# Side-chain replacements in a minibinder against ribonuclease VapC

The target is ribonuclease VapC from Actinomycetes.

Target sequence: MRLYVDSSALIKRVIVEEESAELVDFLDVHYQQGDLLASSSLALVEVSRAVLARVKSPAGAGDLIDGAMSGVDERPMTAEVVSVARRIEPLILRSLDALHLATAVLIDADLVVTYDDRLADACRRNSLAVESPGRN

Starting binder sequence: MRYTLRLYDENGNLLREFRDLPHILVALFLAHLFLKKKDEVFLVEIYDDEGNLVGVLTKDKETGEIIKEVFIEIEPI

Predicted structure:
């Protein structure tokens, strides 16, 4: 399987929150099955900014960012991604979420892992399965 | 430096192993969380990437209290 993992999930790998144990376990189960993790180059930007906003010193931020992105195939923001994102429904979806969704669609993701409710809803409307490990 | 968590049940059976954690505090926070949230986890060992044991966390069977021993200096993030 191919899992598209957005920034809301990736950050929980290194900024430990209530859901982090279930998330780390979930991703490891898929890894042991030979499944692939992917995201967007946009996710690297989002993860980097979230880590830098939370650390006391930037000296350690690089290791955390690398840890969050570990084992993740970062997909580039191609013209095709942008073209799909311009039209993908629902049209009320924020631009950044539309780019995540377009990337997930274009890579034929079998599953989207996210904690963002708007992205999750948009994925389901586009027939993409969604998981948010550890969330009620 | 990367860290490995090894999770054990009350009988000493290895349940899970998580490798390549980027910081000792990430490893410690996850260890605490696994012990708190997973009834079957009773012991967590933390190893550095040289194979040295750098921390041990256990859960008291009667109280559920988590007891932690760390064998290295911890730098804040």
């Amino acid at each position: 399987m191919r899992l598209y993992v957005d920034s809301s999930a990736l950050i929980k790998r290194v900024i430990v929150e209530e859901e982090s144990a279930e998330l780390v376990d979930f991703l490891d189960v898929h890894y042991q099955q030979g499944d692939l993790l992917a995201s967007s180059s946009l996710a690297l930007v989002e993860v980097s900014r979230a880590v830098l906003a939370r650390v006391k010193s930037p000296a350690g931020a690089g290791d955390l960012i690398d840890g969050a992105m570990s084992g993740v195939d970062e997909r580039p923001m191609t013209a095709e991604v942008v073209s799909v994102a311009r039209r993908i429904e629902p049209l009320i979806l924020r631009s950044l979420d539309a780019l995540h969704l377009a990337t997930a669609v274009l890579i034929d993701a079998d599953l989207v892992v996210t904690y963002d409710d708007r992205l999750a809803d948009a994925c389901r409307r586009n027939s993409l399965a969604v998981e948010s490990p550890g969330r009620n | 430096m990367r860290y490995t968590l090894r999770l054990y049940d009350e009988n000493g059976n290895l349940l899970r192993e998580f490798r390549d954690l980027p910081h000792i505090l990430v490893a410690l926070f996850l260890a605490h969380l696994f012990l708190k949230k997973k009834d079957e986890v009773f012991l967590v060992e933390i190893y550095d990437d040289e194979g040295n044991l750098v921390g041990v966390l256990t859960k008291d069977k009667e109280t559920g209290e988590i007891i932690k021993e760390v064998f290295i200096e911890i730098e804040p993030i």

Every structure and binding outcome described here comes from computation, not from experiment.

1. F29N is predicted to improve binding and becomes the incumbent, the design on which the next variant is built. In the binder's first helix, asparagine rests against target V16 as phenylalanine did. The unchanged contact leaves the gain unexplained, though this site may prefer a polar side chain.

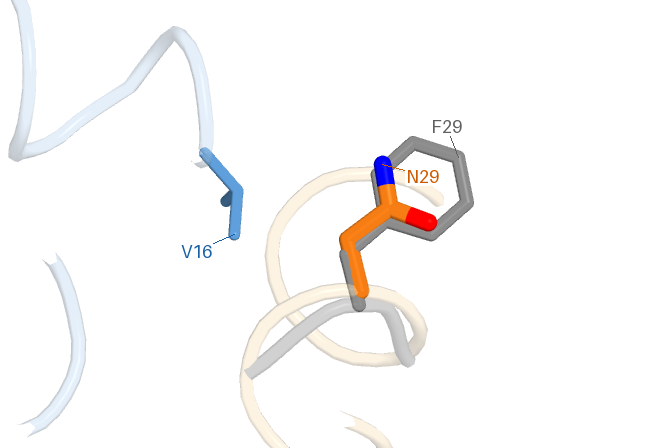
F29N beside target V16, with the old side chain gray, the new one orange and the target residue blue. Here and below, any dashes link polar atoms that lie close in one sampled model; a bond that most other predictions lack is treated as absent in the text.

2. With R16I+K37H, predicted affinity decreases sharply, and the incumbent stays. Binder R16, on the second strand, forms salt bridges with target D25 and D28, while K37, on the helix, pairs with target E18 and E22 and hydrogen-bonds to the E18 backbone. The variant cannot be placed reliably on the target. Removing positive charge opposite these acids is the likely cause, but neither replacement can be blamed alone.

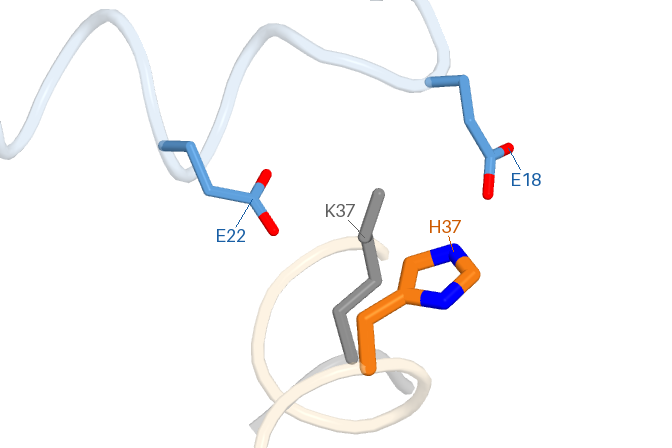
K37H near target E18 and E22, with the variant laid onto the earlier design's pose.

3. E17D+F34M is a much poorer predicted binder and is dropped. On the binder's helix, F34 sits against target A21, which methionine only grazes. On the second strand, E17D loses a faint contact with target D28, and binder F18 loses target D25 and D28. The aromatic ring at 34 may help seat the helix, although the paired replacements leave this uncertain.

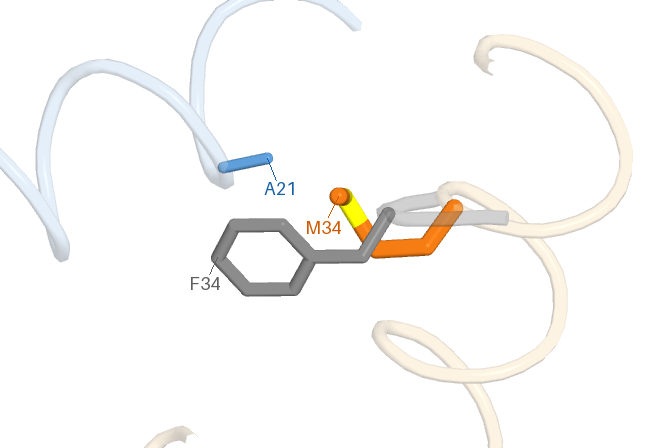
F34M beside target A21.

4. L33A leaves predicted affinity about the same and is not kept. Leucine on the binder's helix covers target S20 and A21, whereas alanine just brushes target V16 and A21. Binder L30 and K37 lose contacts while F34 and K38 gain some, so the changes may offset one another.

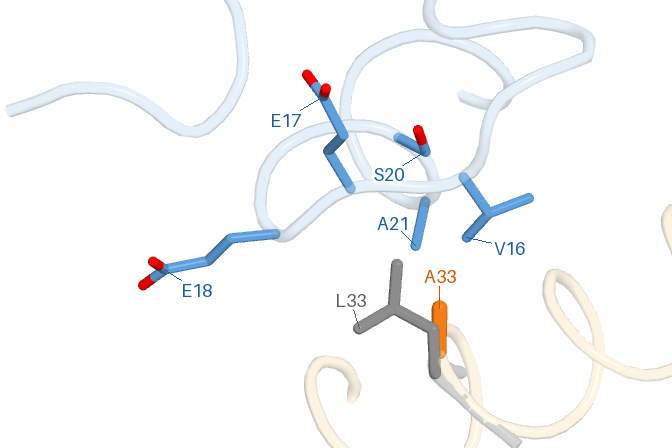
L33A with target V16, E17, E18, S20 and A21.

5. With K38R, the modelled interface improves, and the incumbent now carries F29N+K38R. Lysine in this binder loop hardly reaches target E22, but arginine forms salt bridges with target E22 and D25. Its broad guanidinium group can span neighbouring carboxylates, which probably outweighs binder K37 losing its bridge to E22 and its hydrogen bond to the target's E18 backbone.

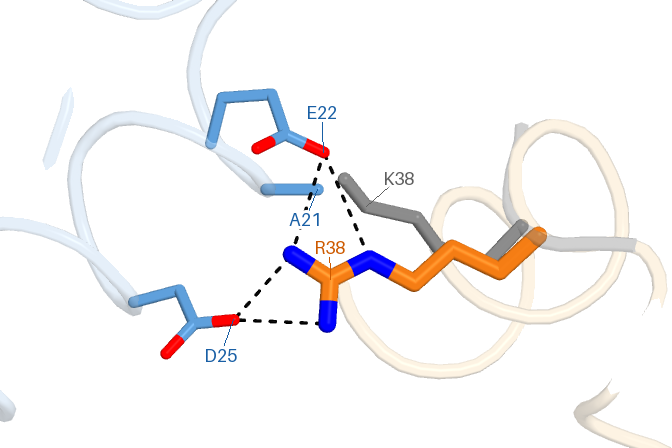
K38R with target A21, E22 and D25.

6. F18L+L30K is far less likely to bind, by the model, and is set aside. In the incumbent, strand residue F18 lies across target V24, D25 and D28, and helix residue L30 nestles against target V16, S20 and V24. No dependable bound arrangement emerges for the variant. Placing a charge among valines is plausibly costly, but losing the ring may also contribute.

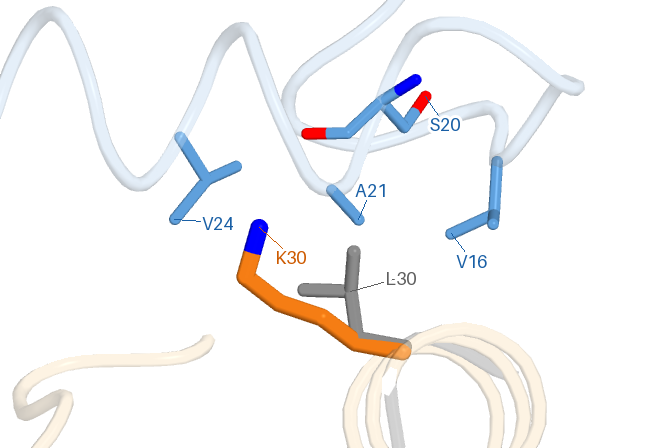
L30K near target V16, S20, A21 and V24, with the variant superimposed on the earlier design's pose.

7. L30F is predicted to impair binding, so leucine stays. Phenylalanine keeps the contacts with target V16, S20 and V24 and adds target R13, but binder F18 loses target D25 and D28. The bulkier ring may disturb the packing around it.

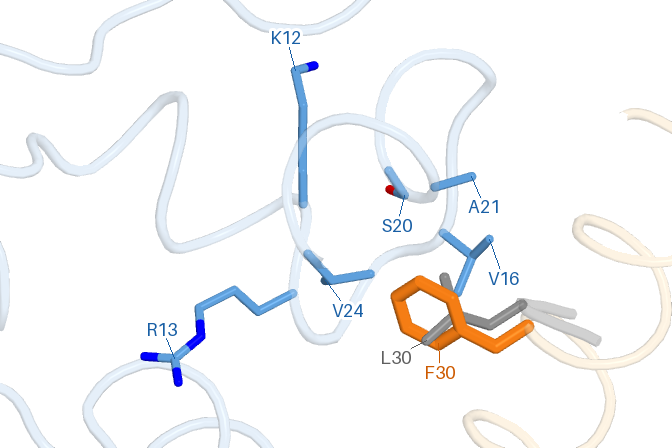
L30F among target K12, R13, V16, S20, A21 and V24.

8. N29V is a poorer predicted binder, and the incumbent keeps asparagine. Both side chains touch target V16, but with valine, binder L33 loses target S20 and binder K37 loses target E18. Since asparagine outranks both a large and a small hydrophobic residue, polarity seems to matter more here than size.

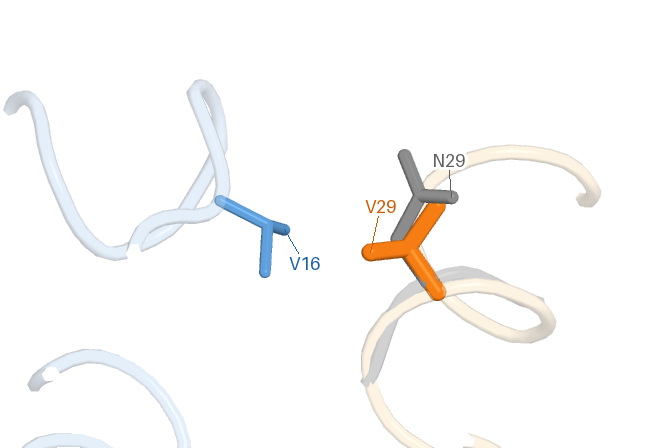
N29V beside target V16.

9. L43V makes no appreciable difference to predicted binding and is not carried forward. Neither residue, on the binder's third strand, holds a lasting contact with the target, which probably explains why a shorter hydrophobic side chain is tolerated.

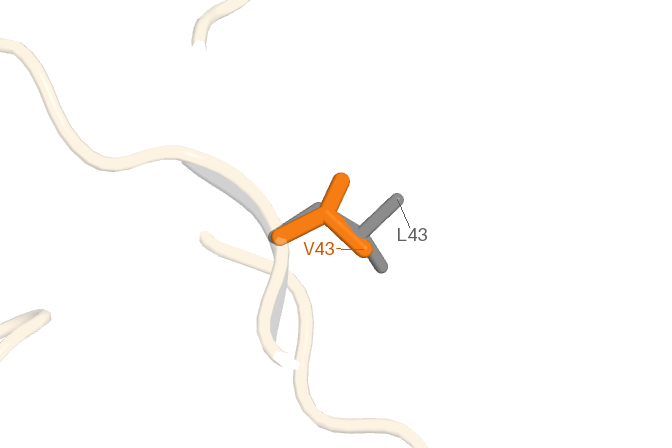
L43V, with no target residue near enough to draw.

10. With L30R, the modelled interface deteriorates severely, and the incumbent stands. Arginine hydrogen-bonds to the backbone of target R13 and still meets target V24, but gives up leucine's packing against target V16 and S20. The new bond apparently cannot pay for the lost packing and for drawing a charged group out of water.

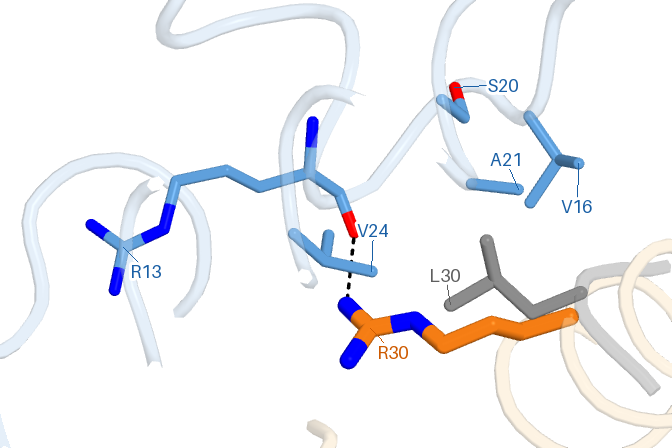
L30R with target R13, V16, S20, A21 and V24.

11. F18Y is predicted to impair binding greatly and is discarded. Tyrosine stays against target V24 and D25 and gains a hydrogen bond to D25, but loses target D28. Binder R38 also loses its salt bridge to target E22. The only chemical difference is a hydroxyl, suggesting that accommodating it unsettles a close fit.

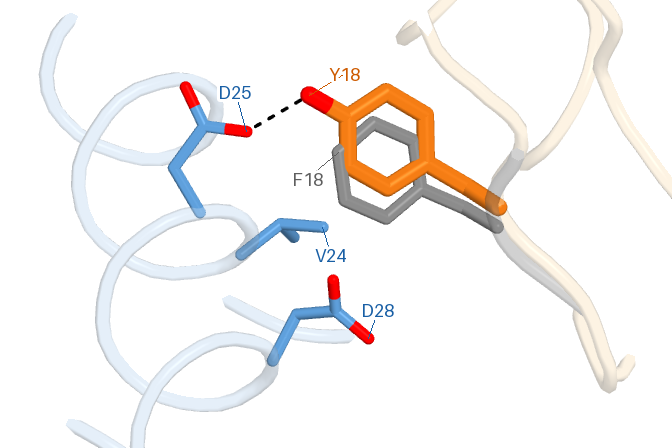
F18Y against target V24, D25 and D28.

12. With L30H, predicted affinity decreases, and leucine is retained. Histidine keeps target V16 and V24 and hydrogen-bonds to the target's R13 backbone, but no longer touches target S20. Phenylalanine, arginine and histidine all reach R13 and all rank below leucine, so a well-fitting aliphatic shape appears more valuable than extra reach.

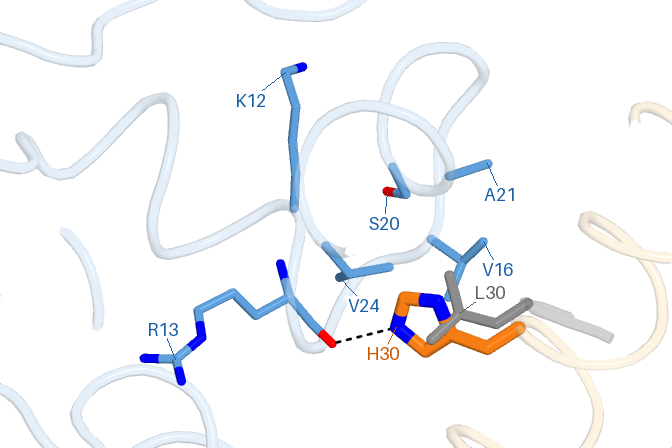
L30H among target K12, R13, V16, S20, A21 and V24.

13. E17Q+F18Q is less likely to bind, by the model, and is not adopted. Binder position 17 loses its light touch on target D28, and glutamine at 18 retains only target V24 of the ring's partners. A hydrogen bond appears between binder D20 and target S70. Losing the broad aromatic face is the likelier cause of the decline, though this variant does not isolate it.

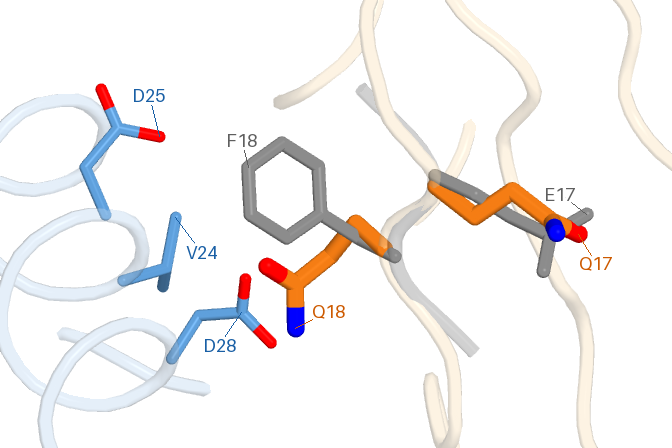
E17Q+F18Q with target V24, D25 and D28.

14. R16D+L33D is a far poorer predicted binder, leaving the incumbent unchanged. Binder R16 ordinarily bridges to target D25 and D28, and L33 leans on target E18, S20 and A21. With aspartate at both sites, the model finds no convincing placement. Each replacement puts negative charge near target acids, so repulsion from either or both is a reasonable inference.

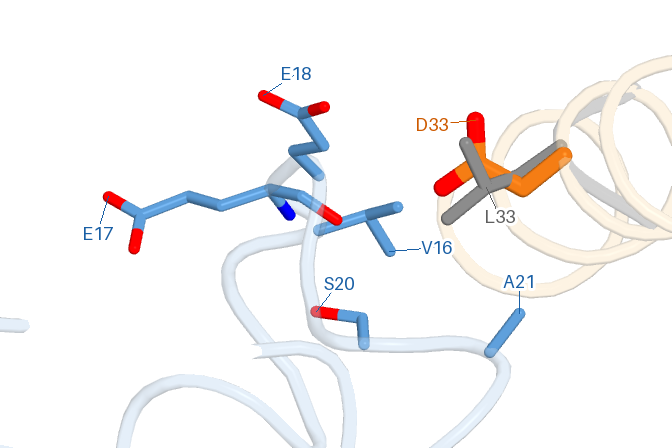
L33D near target V16, E17, E18, S20 and A21, with the variant overlaid on the earlier design's pose.

15. With V26I, the modelled interface deteriorates, so valine remains. On the binder's helix, valine touches target V14. Isoleucine keeps that contact and adds target V16, while binder I77 gains target V55. These contacts do not explain the decline, though the extra carbon may crowd the site.

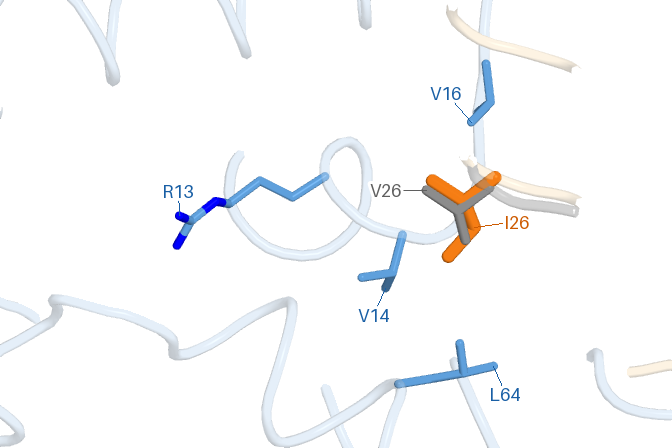
V26I with target R13, V14, V16 and L64.

16. F34W brings a steep decrease in predicted affinity and is left behind. Tryptophan keeps the contact with target A21 and extends to target D25, but binder R38 loses its salt bridge to target E22, which binder K37 takes up. The larger ring may intrude on this charged network. Together with the methionine variant, this suggests that phenylalanine's size and shape suit the site.

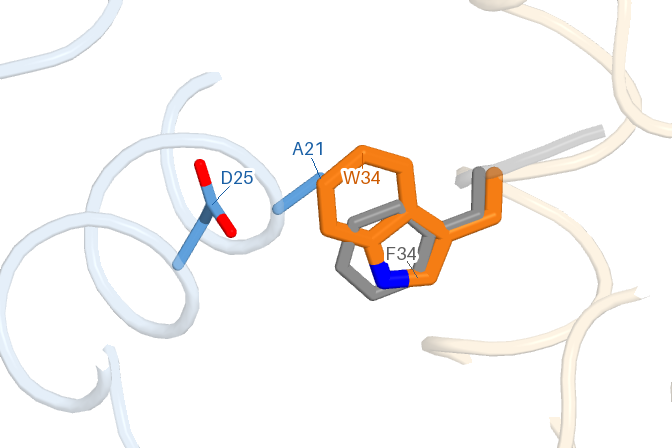
F34W beside target A21 and D25.

17. L53K+I67T is a better predicted binder and becomes the incumbent. Binder position 53 lies in a loop and 67 on the fifth strand, and neither engages the target consistently before or after, so contacts cannot account for the gain. More polar side chains may suit the binder's own surface, but neither replacement can be credited separately.

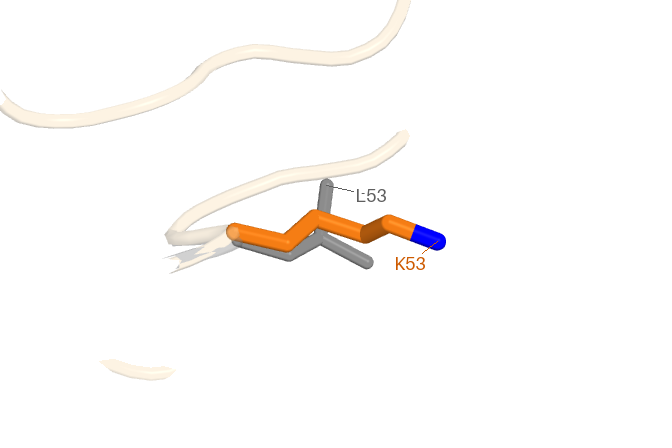
L53K, with no target residue close enough to be shown.

The best design overall carries F29N+K38R+L53K+I67T. It is a far better predicted binder than the start, and its interface is modelled with confidence.

Final binder sequence: MRYTLRLYDENGNLLREFRDLPHILVALNLAHLFLKKRDEVFLVEIYDDEGNKVGVLTKDKETGEITKEVFIEIEPI

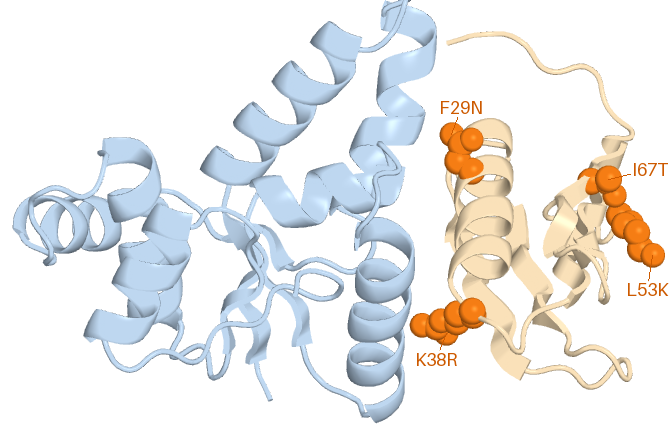
The whole final complex, with the target pale blue, the binder pale orange and side chains that differ from the start as orange spheres.

Against this target, the predictions favor closely fitted hydrophobic residues bordered by positive charge. The binder's nonpolar centre is F18 against target V24, D25 and D28, V26 against target V14, L30 against target V16, S20 and V24, and F34 against target A21. Around it, binder R16 pairs with target D25 and D28, K37 with target E18, and R38 with target E22 and D25. Arginine is preferred over lysine at binder position 38 and polar asparagine over phenylalanine or valine at 29, while 33 tolerates alanine. Binder P22 and I77 both touch target L64, and I77 makes a backbone hydrogen bond with target K56, but no variant tests either position.

The predictions disfavor removing or reversing positive charge opposite the target's acids, putting polar or charged groups at binder positions 18 and 30, and enlarging the side chains at 26, 30 or 34. At these nonpolar sites, an added contact or hydrogen bond is no assurance of better predicted binding.